Side-chain changes in a nanobody designed against SarZ

The starting design is a 126-residue nanobody, modelled with its CDR2 and CDR3 loops against a mostly helical surface of the HTH-type transcriptional regulator SarZ. All structures here are predicted, and every binding outcome is computed from them rather than measured.

Target sequence: MEKHSIGRYIASIYRYQSILINKQFEQYGIGCGQHTILINIALNPGINQKDLSERVKIDRANTHRAIKKLEALGYIHTDRDEDDKQIIRSCLTEKGEKLMPSIKSGLHDITEIMIKNFEDPEREEITNLLQKIEENVQKYVKSLRDDS

Starting design: QVQLVESGGGLVQAGGSLRLSCAASGRTRSIEAMGWFRQAPGKEREIVGAIDLGYNIPYYADSVRGRVTISRDYAQNTVYLQMNSLKPEDTAVYYCAAQGYSETLRVYVESEYDYWGQGTQVTVSS

Folding the sequences together gives this model.
Amino acid sequence: MEKHSIGRYIASIYRYQSILINKQFEQYGIGCGQHTILINIALNPGINQKDLSERVKIDRANTHRAIKKLEALGYIHTDRDEDDKQIIRSCLTEKGEKLMPSIKSGLHDITEIMIKNFEDPEREEITNLLQKIEENVQKYVKSLRDDS
Amino acid sequence: QVQLVESGGGLVQAGGSLRLSCAASGRTRSIEAMGWFRQAPGKEREIVGAIDLGYNIPYYADSVRGRVTISRDYAQNTVYLQMNSLKPEDTAVYYCAAQGYSETLRVYVESEYDYWGQGTQVTVSS
């Protein structure tokens, strides 16, 4: 049996998925970098830029740029925090709220492209295996920061 | 369908901690988000926190932010709510809830939740 590097497959799949996301959402003026930011704001209304940057693992400068692009497109609005005026919080606009079904549907379609030839047991198995991989990497990365 | 069973409630002194568990069973592959709600006597039910299961992104209400953490056990289809620095105002019945299919990502909206547990009492004494 030929040995395969799962890291190579993950990197390749990520690049192709990014192409699909960019194509799928170009009509909305957004790409894979902005779609991740938009999703996080949708799930956490009022999230500040620092927390957003940490969650998406994108530096603050690029996170800020994505926020400004989404604001210019009218999908989000930003306001200063009532208690700490240095904190800027992001929320979806009505236009952004109306976009979310299209984002969710588009991501679902991309998933179906990736697994269309899978039988039902394979669909469940791949999901479980990917979740295990993610958990292992997340735990290891956390252990590096904890210096434990 | 989907059944949700909460556990871990009880009596705790102010400043203490509790971990609530919510075990899901049935057609759990259809669940897209899980959340924790609470209802204090005479008050409306309110969200405490939630997690989108597809993106694994938590949400926490402002009233508990910094004091609670949501975690998952993928193998057991279980979501946990770790509550620290408990206050008497945290006294409530805590409900686990789940969203089935949803066209939005509104994990913080109670009306978007299709399945509900029976609740577990948390009492924080001063």
């Amino acid at each position: 049996m030929e040995k395969h590097s799962i890291g190579r497959y993950i990197a390749s799949i990520y690049r192709y998925q990014s192409i699909l996301i960019n194509k799928q959402f170009e009509q909305y003026g957004i790409g894979c970098g902005q779609h991740t930011i938009l999703i996080n704001i949708a799930l956490n209304p009022g999230i500040n830029q620092k927390d957003l940057s940490e969650r998406v693992k994108i530096d603050r400068a690029n996170t800020h740029r994505a926020i400004k692009k989404l604001e210019a497109l009218g999908y989000i609005h930003t306001d200063r925090d009532e208690d700490d005026k240095q904190i800027i919080r992001s929320c979806l606009t009505e236009k952004g709220e109306k976009l979310m079904p299209s984002i969710k549907s588009g991501l679902h379609d991309i998933t179906e492209i990736m697994i269309k030839n899978f039988e039902d047991p394979e669909r469940e198995e791949i999901t479980n295996l990917l979740q295990k991989i993610e958990e292992n990497v997340q735990k290891y990365v956390k252990s590096l920061r904890d210096d434990s | 369908q989907v059944q949700l069973v909460e556990s871990g409630g009880g009596l705790v002194q102010a400043g203490g901690s509790l971990r609530l568990s919510c075990a899901a069973s049935g057609r759990t592959r259809s669940i897209e988000a899980m959340g924790w709600f609470r209802q204090a006597p005479g008050k409306e039910r309110e969200i405490v926190g939630a997690i989108d299961l597809g993106y694994n992104i938590p949400y926490y209400a402002d009233s508990v932010r910094g004091r609670v953490t949501i975690s998952r056990d993928y193998a057991q289809n279980t979501v946990y709510l770790q509550m620290n620095s408990l206050k008497p105002e945290d006294t409530a019945v805590y409900y686990c809830a789940a969203q089935g299919y949803s066209e939005t990502l509104r994990v913080y909206v109670e009306s978007e939740y299709d399945y509900w547990g029976q609740g577990t009492q948390v009492t924080v004494s001063s």

Numbering is sequential along each chain, with no antibody scheme. The binder's Asp52, Tyr55 and Ile57 in CDR2, with Leu105 and Val107 in CDR3, gather around target Leu43. Binder Pro58, Tyr59 and Tyr108 meet the adjoining target loop at Asn44 and Pro45, while Glu32 in CDR1 forms a salt bridge with target Lys104. Each variant is made from the parent sequence, meaning the best binder design so far.

Problem 1. Binder Arg29 grazes target Glu124, and binder Glu32 pairs with target Lys104. Does lysine in place of Arg29, with glycine in place of Glu32, reduce binding?

Solution. Yes, predicted binding falls sharply, and the variant cannot be placed reliably on the target. Lysine keeps the positive charge, whereas glycine removes the salt-bridging carboxylate and can loosen the loop. Glycine is the likelier cause, though the changes are not separated.

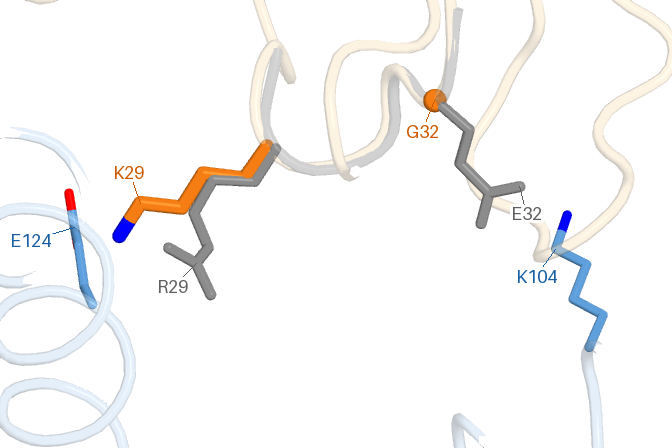
Lysine in place of Arg29 and glycine in place of Glu32, overlaid on the parent's pose near target Lys104 and Glu124, with old side chains gray, new ones orange and target residues blue. Dashes in these pictures mark polar contacts in a single prediction; the text counts only contacts that most of the models share.

Problem 2. The backbone of binder Pro58 hydrogen-bonds to target Asn44 and Arg55, and binder Glu103 rests against target Pro101. Statement: threonine in place of Pro58, with serine in place of Glu103, would impair recognition. True?

Solution. True, predicted recognition is greatly impaired. Both new residues keep the old contacts, and only binder Tyr55 leaves target Leu43, so the contacts explain little. Losing proline's rigidity may make CDR2 costlier to hold in position.

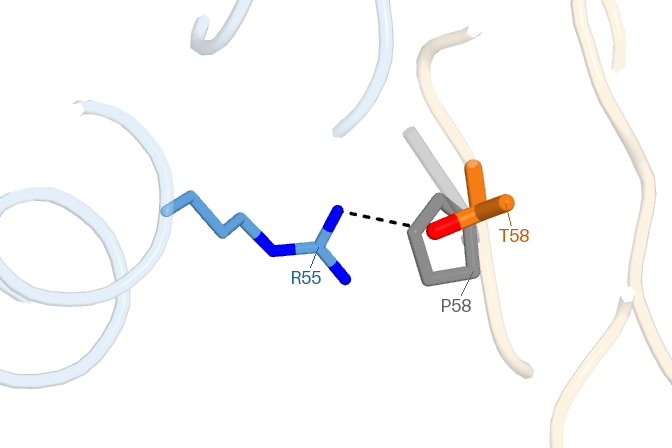
Threonine in place of Pro58, beside target Arg55.

Problem 3. Binder Arg29 brushes target Glu124, binder Tyr55 lies against target Ile39, Leu43 and Leu107, and binder Leu105 meets target Ala42 and Leu43. Predict the outcome for complex formation of leucine in place of Arg29, tryptophan in place of Tyr55 and aspartate in place of Leu105.

Solution. Complex formation is predicted to be strongly disfavoured, with no dependable arrangement of the partners. Burying aspartate's charge against nonpolar side chains is a plausible cost, although the bulkier tryptophan or the missing arginine could contribute.

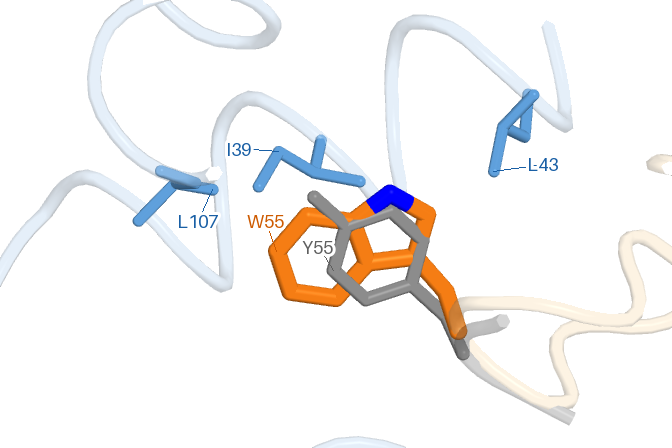
Tryptophan in place of Tyr55, with target Ile39, Leu43 and Leu107.

Problem 4. Binder Asp52 sits against target Leu43. Should I expect glutamate in place of Asp52 to leave binding intact, or change it?

Solution. Expect it to stay intact. Glutamate keeps the charge and still meets target Leu43, so the extra length seems tolerated. Binder Tyr55 again leaves that leucine, suggesting this contact is dispensable. The parent sequence is retained.

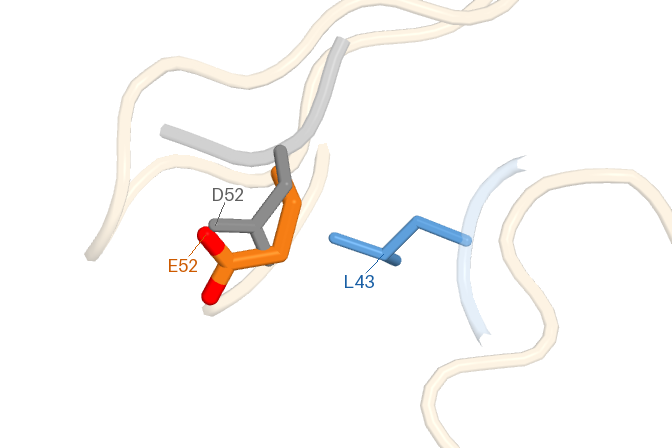
Glutamate in place of Asp52, beside target Leu43.

Problem 5. Binder Leu105 touches target Ala42 and Leu43. Claim: the variant with phenylalanine in place of Leu105 and the parent sequence bind about equally. True or false?

Solution. False; the variant is predicted to bind better. The ring keeps both contacts and also reaches target Ile39, Met100 and Lys104, probably filling a largely nonpolar pocket between helices more completely. The backbone of binder Thr104 gains a hydrogen bond to target Lys104, while binder Tyr55 loses touch with target Leu43 and Leu107. Phe105 is carried forward.

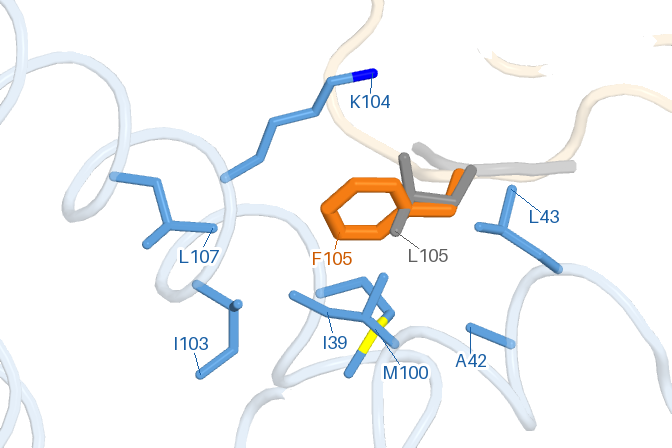
Phenylalanine in place of Leu105, among target Ile39, Ala42, Leu43, Met100 and Lys104.

Problem 6. Binder Arg29 now forms a salt bridge with target Asp120 and touches target Arg123 and Glu124. Binder Phe105 occupies the pocket, and binder Arg106 skims target Glu97. How would histidine in place of Arg29, glutamine in place of Phe105 and asparagine in place of Arg106 change the interaction?

Solution. They are predicted to weaken it greatly, leaving the binder's placement uncertain. A polar amide is probably a poor substitute for the buried ring, but removing two positive charges near acidic target residues may also matter.

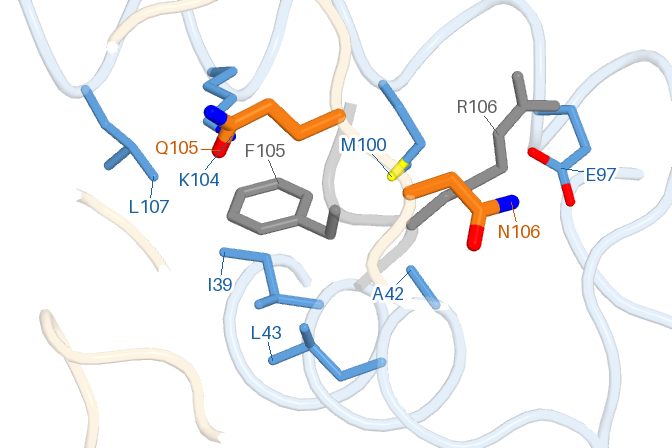
Glutamine in place of Phe105 and asparagine in place of Arg106, overlaid on the parent's pose near target Ile39, Leu43, Glu97 and Met100.

Problem 7. Binder Arg106 lightly touches target Glu97, and binder Val107 leans on target Leu43. Does lysine in place of Arg106, with isoleucine in place of Val107, reduce binding?

Solution. No, it increases predicted binding. Both residues keep the same partners, so the contacts offer no clear explanation. Isoleucine's extra carbon may cover target Leu43 more snugly, but neither change can be credited alone. Both enter the parent sequence.

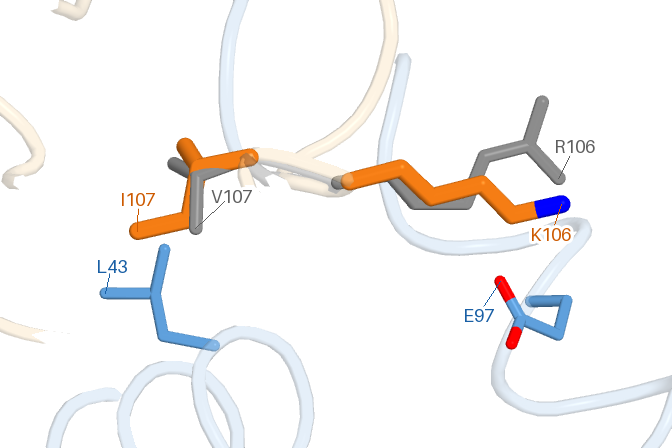
Isoleucine in place of Val107 and lysine in place of Arg106, with target Leu43 and Glu97.

Problem 8. Binder Pro58 makes backbone hydrogen bonds to target Asn44 and Arg55. Statement: glutamate in place of Pro58 would impair recognition. True?

Solution. True, recognition is predicted to suffer. Glutamate keeps the bond to target Asn44 but loses the one to target Arg55, and forms no salt bridge with it. Both variants that replace this proline lose ground, consistent with its ring holding the backbone in a useful shape.

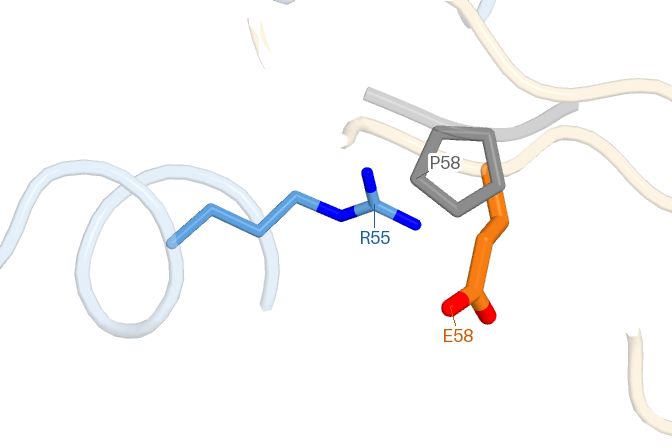
Glutamate in place of Pro58, beside target Arg55.

Problem 9. Binder Glu103 rests against target Pro101. Predict the outcome of proline in place of Glu103 on complex formation.

Solution. It is predicted to leave complex formation essentially unaffected. The new proline still touches target Pro101, suggesting that this contact needs no charge and that the loop accepts a constrained backbone. The parent sequence keeps Glu103.

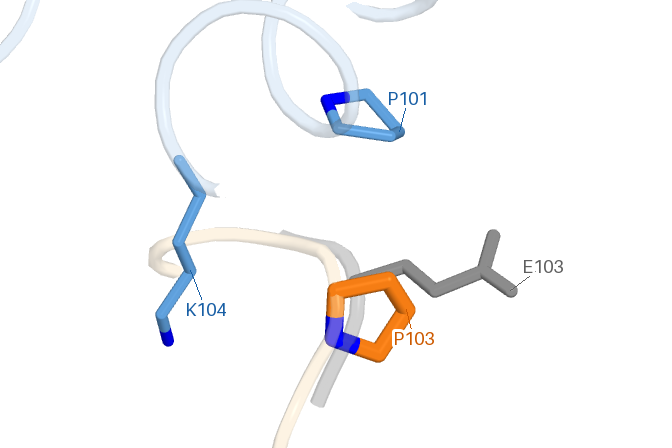
Proline in place of Glu103, with target Pro101 and Lys104.

Problem 10. Binder Phe105 contacts target Ile39, Ala42, Leu43, Met100 and Lys104. Should I expect valine in place of Phe105 to leave binding intact, or change it?

Solution. Expect a change for the worse. Valine touches target Ala42, Leu43 and Met100 but falls short of target Ile39 and Lys104, and binder Thr104 loses its backbone hydrogen bond. Being nonpolar is apparently not enough here, since the pocket also seems to reward size.

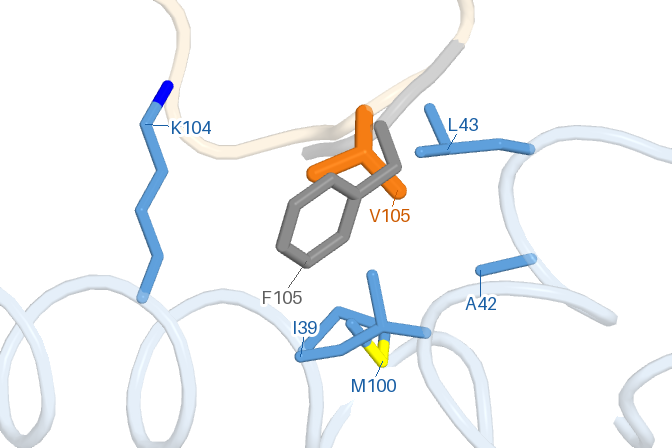
Valine in place of Phe105, among target Ile39, Ala42, Leu43, Met100 and Lys104.

Problem 11. Binder Arg29 has a salt bridge to target Glu124, the backbone of binder Thr104 bonds to target Lys104, and binder Phe105 sits in the pocket. Claim: a variant with glutamate in place of Arg29, methionine in place of Thr104 and asparagine in place of Phe105 binds about as well as the parent sequence. True or false?

Solution. False; its predicted binding is far worse. The binder shifts, and its Glu29 finds no lasting partner. Binder Met104 reaches target Ile39, Leu43, Met100 and Lys104, while binder Asn105 lies against target Ala42 and Leu92. Binder Tyr101 gains target Lys104, but binder Tyr59 and Glu103 lose their contacts. The charge reversal and the missing ring may both contribute.

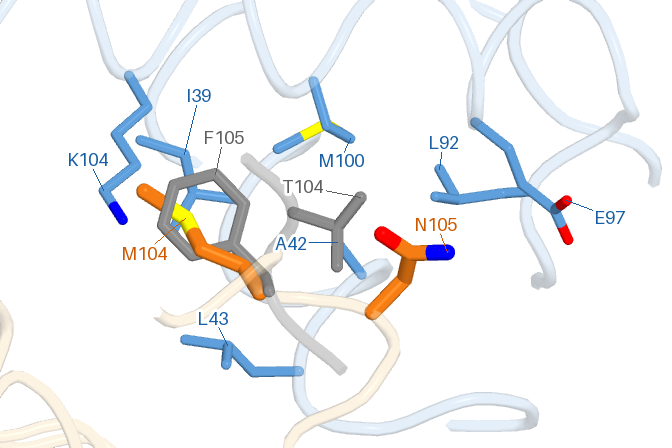
Asparagine in place of Phe105 and methionine in place of Thr104, with target Ile39, Ala42, Leu43, Leu92, Met100 and Lys104.

Problem 12. The backbone of binder Ser102 bonds to target Lys104, binder Glu103 meets target Pro101, and binder Phe105 spans the pocket. How would asparagine in place of Ser102, proline in place of Glu103 and tryptophan in place of Phe105 change the interaction?

Solution. They are predicted to strengthen it. Binder Trp105 contacts target Ile39, Leu43, Met100, Lys104 and Leu107, and hydrogen-bonds to the backbone of target Met100, which phenylalanine's ring cannot do. Binder Pro103 stays on target Pro101. Binder Asn102 only grazes target Lys104, which loses its bond to binder Thr104 but gains contact with binder Tyr101. The larger ring and its NH offer a likely explanation, though tryptophan is not tested alone. All three changes are carried forward.

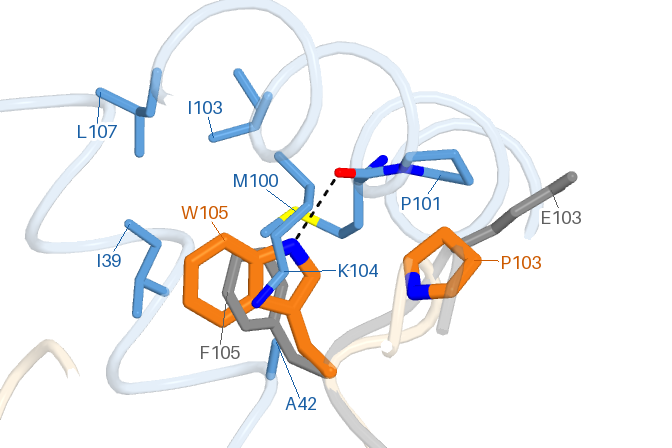
Tryptophan in place of Phe105 and proline in place of Glu103, with target Ile39, Met100, Pro101, Lys104 and Leu107.

Problem 13. Binder Tyr55 lies against target Ile39 and Leu107. Does phenylalanine in place of Tyr55 reduce binding?

Solution. No, predicted binding holds. Phenylalanine keeps both contacts, although binder Trp105 slips from target Leu107. The ring seems to do the work on this nonpolar surface, with the hydroxyl adding little. The parent sequence keeps Tyr55.

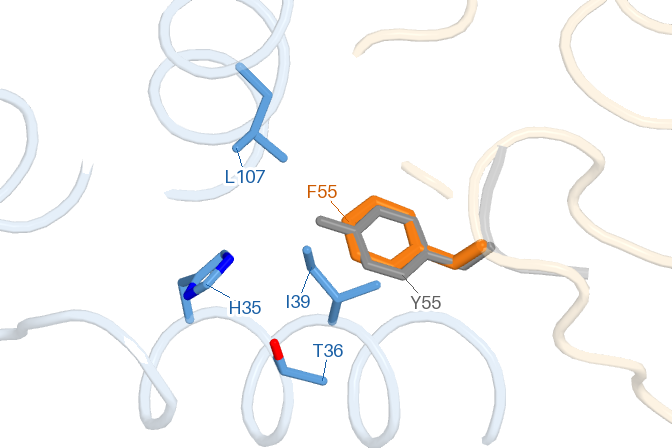
Phenylalanine in place of Tyr55, with target His35, Thr36, Ile39 and Leu107.

Problem 14. Binder Glu32 forms a salt bridge with target Lys104 and a hydrogen bond with target His108. Binder Tyr55 meets target Ile39 and Leu107, and binder Tyr108 rests on target Pro45. Statement: leucine in place of Glu32, histidine in place of Tyr55 and phenylalanine in place of Tyr108 would impair recognition. True?

Solution. True, modelled recognition is severely impaired, and no trustworthy placement emerges. Leucine cannot make glutamate's polar bonds, and histidine brings a smaller, more polar ring to a greasy surface. Either could be responsible, and the effect at binder position 108 remains unknown.

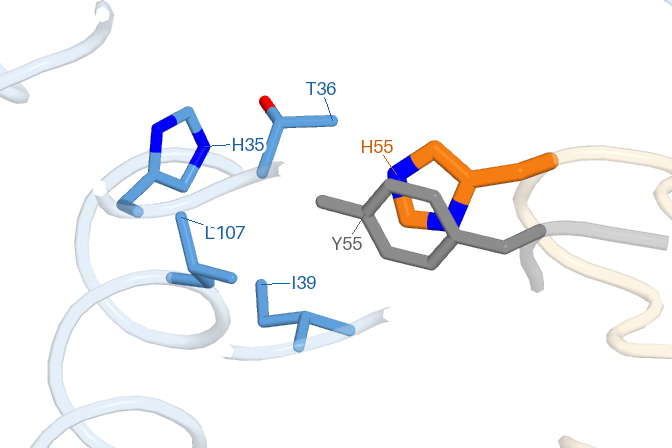
Histidine in place of Tyr55, with target His35, Thr36, Ile39 and Leu107.

Problem 15. Binder Glu32 engages target Lys104 and His108, while binder Lys106 just reaches target Glu97. Predict the outcome for complex formation of leucine in place of Glu32 and histidine in place of Lys106.

Solution. Complex formation is predicted to be disfavoured. The leucine merely brushes target Lys104, while the histidine hydrogen-bonds to target Glu97. Binder Asn102 and Thr104 gain contacts, but binder Tyr55 and Tyr101 lose some, and binder Trp105 loses its hydrogen bond. Every variant lacking Glu32 fares worse, which points to the salt bridge, although none isolates it.

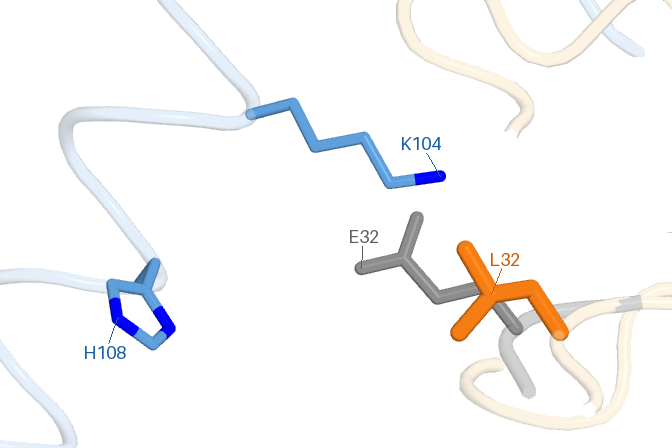
Leucine in place of Glu32, with target Lys104 and His108.

Problem 16. Binder Asn102 makes only glancing contact with target Lys104. Should I expect isoleucine in place of Asn102 to leave binding intact, or change it?

Solution. Expect a large change for the worse. The isoleucine's backbone bonds to target Lys104, but binder Trp105 loses its bond to target Met100. That exchange hardly explains so large a drop. A beta-branched, nonpolar residue may disfavour the loop shape that seats the tryptophan.

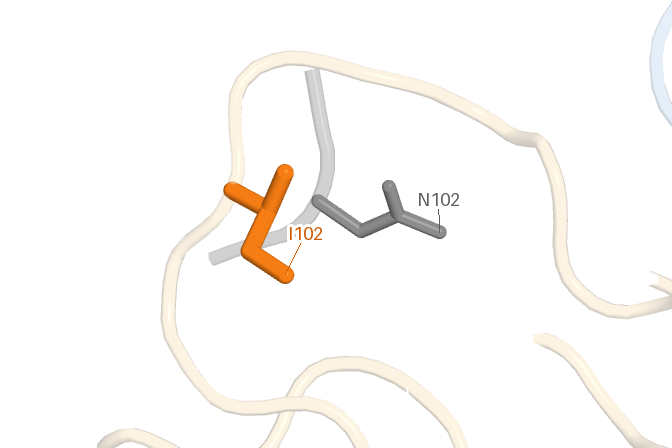
Isoleucine in place of Asn102, with no target residue near enough to be drawn.

Problem 17. Binder Ile57 presses against target Leu43. Claim: the variant with valine in place of Ile57 and the parent sequence bind about equally. True or false?

Solution. True, they are predicted to bind about equally. Valine keeps target Leu43 and also touches target Arg55, while binder Asn102 gains a backbone bond to target Lys104. A slightly smaller branched side chain appears sufficient. The parent sequence keeps Ile57.

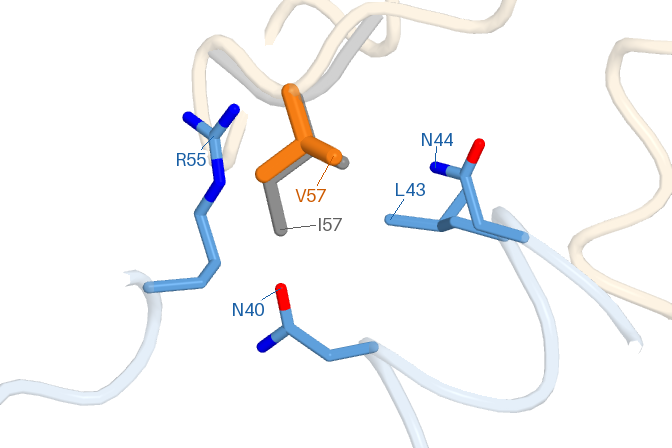
Valine in place of Ile57, with target Asn40, Leu43, Asn44 and Arg55.

Problem 18. Binder Tyr55 touches target Ile39 and Leu107, binder Ile57 meets target Leu43, and binder Tyr59 lies along target Asn44. How would threonine in place of Tyr55, tyrosine in place of Ile57 and threonine in place of Tyr59 change the interaction?

Solution. They are predicted to weaken it. Binder Thr55 scarcely reaches target Leu107, binder Tyr57 covers target Thr36, Ile39 and Leu43, and binder Thr59 hydrogen-bonds to target Asn44 and the backbone of target Leu43. Binder Asp52 trades target Leu43 for a salt bridge with target Lys104, and binder Pro58 loses its bond to target Asn44. The new contacts apparently fail to repay the lost ones.

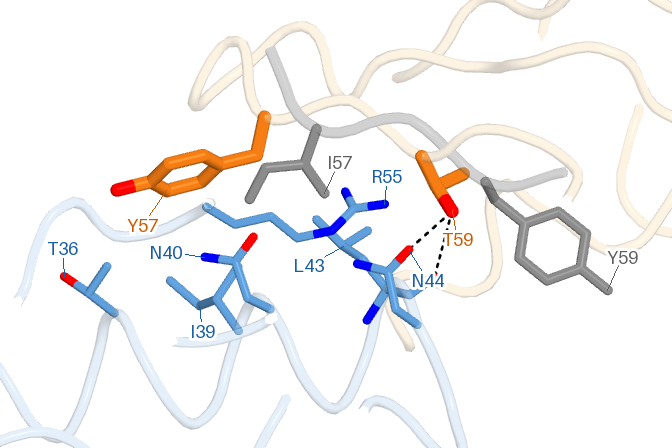
Tyrosine in place of Ile57 and threonine in place of Tyr59, with target Thr36, Ile39, Leu43 and Asn44.

The best design overall is the variant from Problem 12, which differs from the start by Asn102, Pro103, Trp105, Lys106 and Ile107, all in CDR3. It is predicted to bind far better than the starting design, and its interface is modelled with confidence.

Final design: QVQLVESGGGLVQAGGSLRLSCAASGRTRSIEAMGWFRQAPGKEREIVGAIDLGYNIPYYADSVRGRVTISRDYAQNTVYLQMNSLKPEDTAVYYCAAQGYNPTWKIYVESEYDYWGQGTQVTVSS

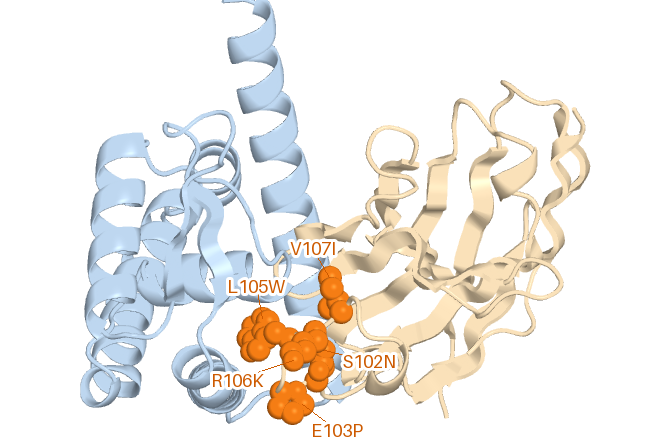
The whole final complex, with the target pale blue, the binder pale orange and side chains that differ from the start as orange spheres.

Against SarZ, the predictions favour a large aromatic residue at binder position 105, reaching among target Ile39, Leu43, Met100 and Lys104. Phenylalanine outdoes leucine and valine, and the best design has tryptophan bonded to the target backbone. Around it, they favour nonpolar cover: tyrosine or phenylalanine at binder position 55, and branched aliphatic residues at 57 and 107 against target Leu43.

They also favour keeping binder Glu32 opposite target Lys104 and His108, proline at binder position 58 and a small polar residue at 102. Binder position 52 accepts either acid, and 103 accepts glutamate or proline. Binder Arg29 is prudent to keep, though it is never changed alone. The predictions argue against valine at 105, isoleucine at 102 and glutamate at 58. With less certainty, because other changes come alongside, they also argue against polar or charged residues at 105, smaller polar residues at 55 and losing the acid at 32.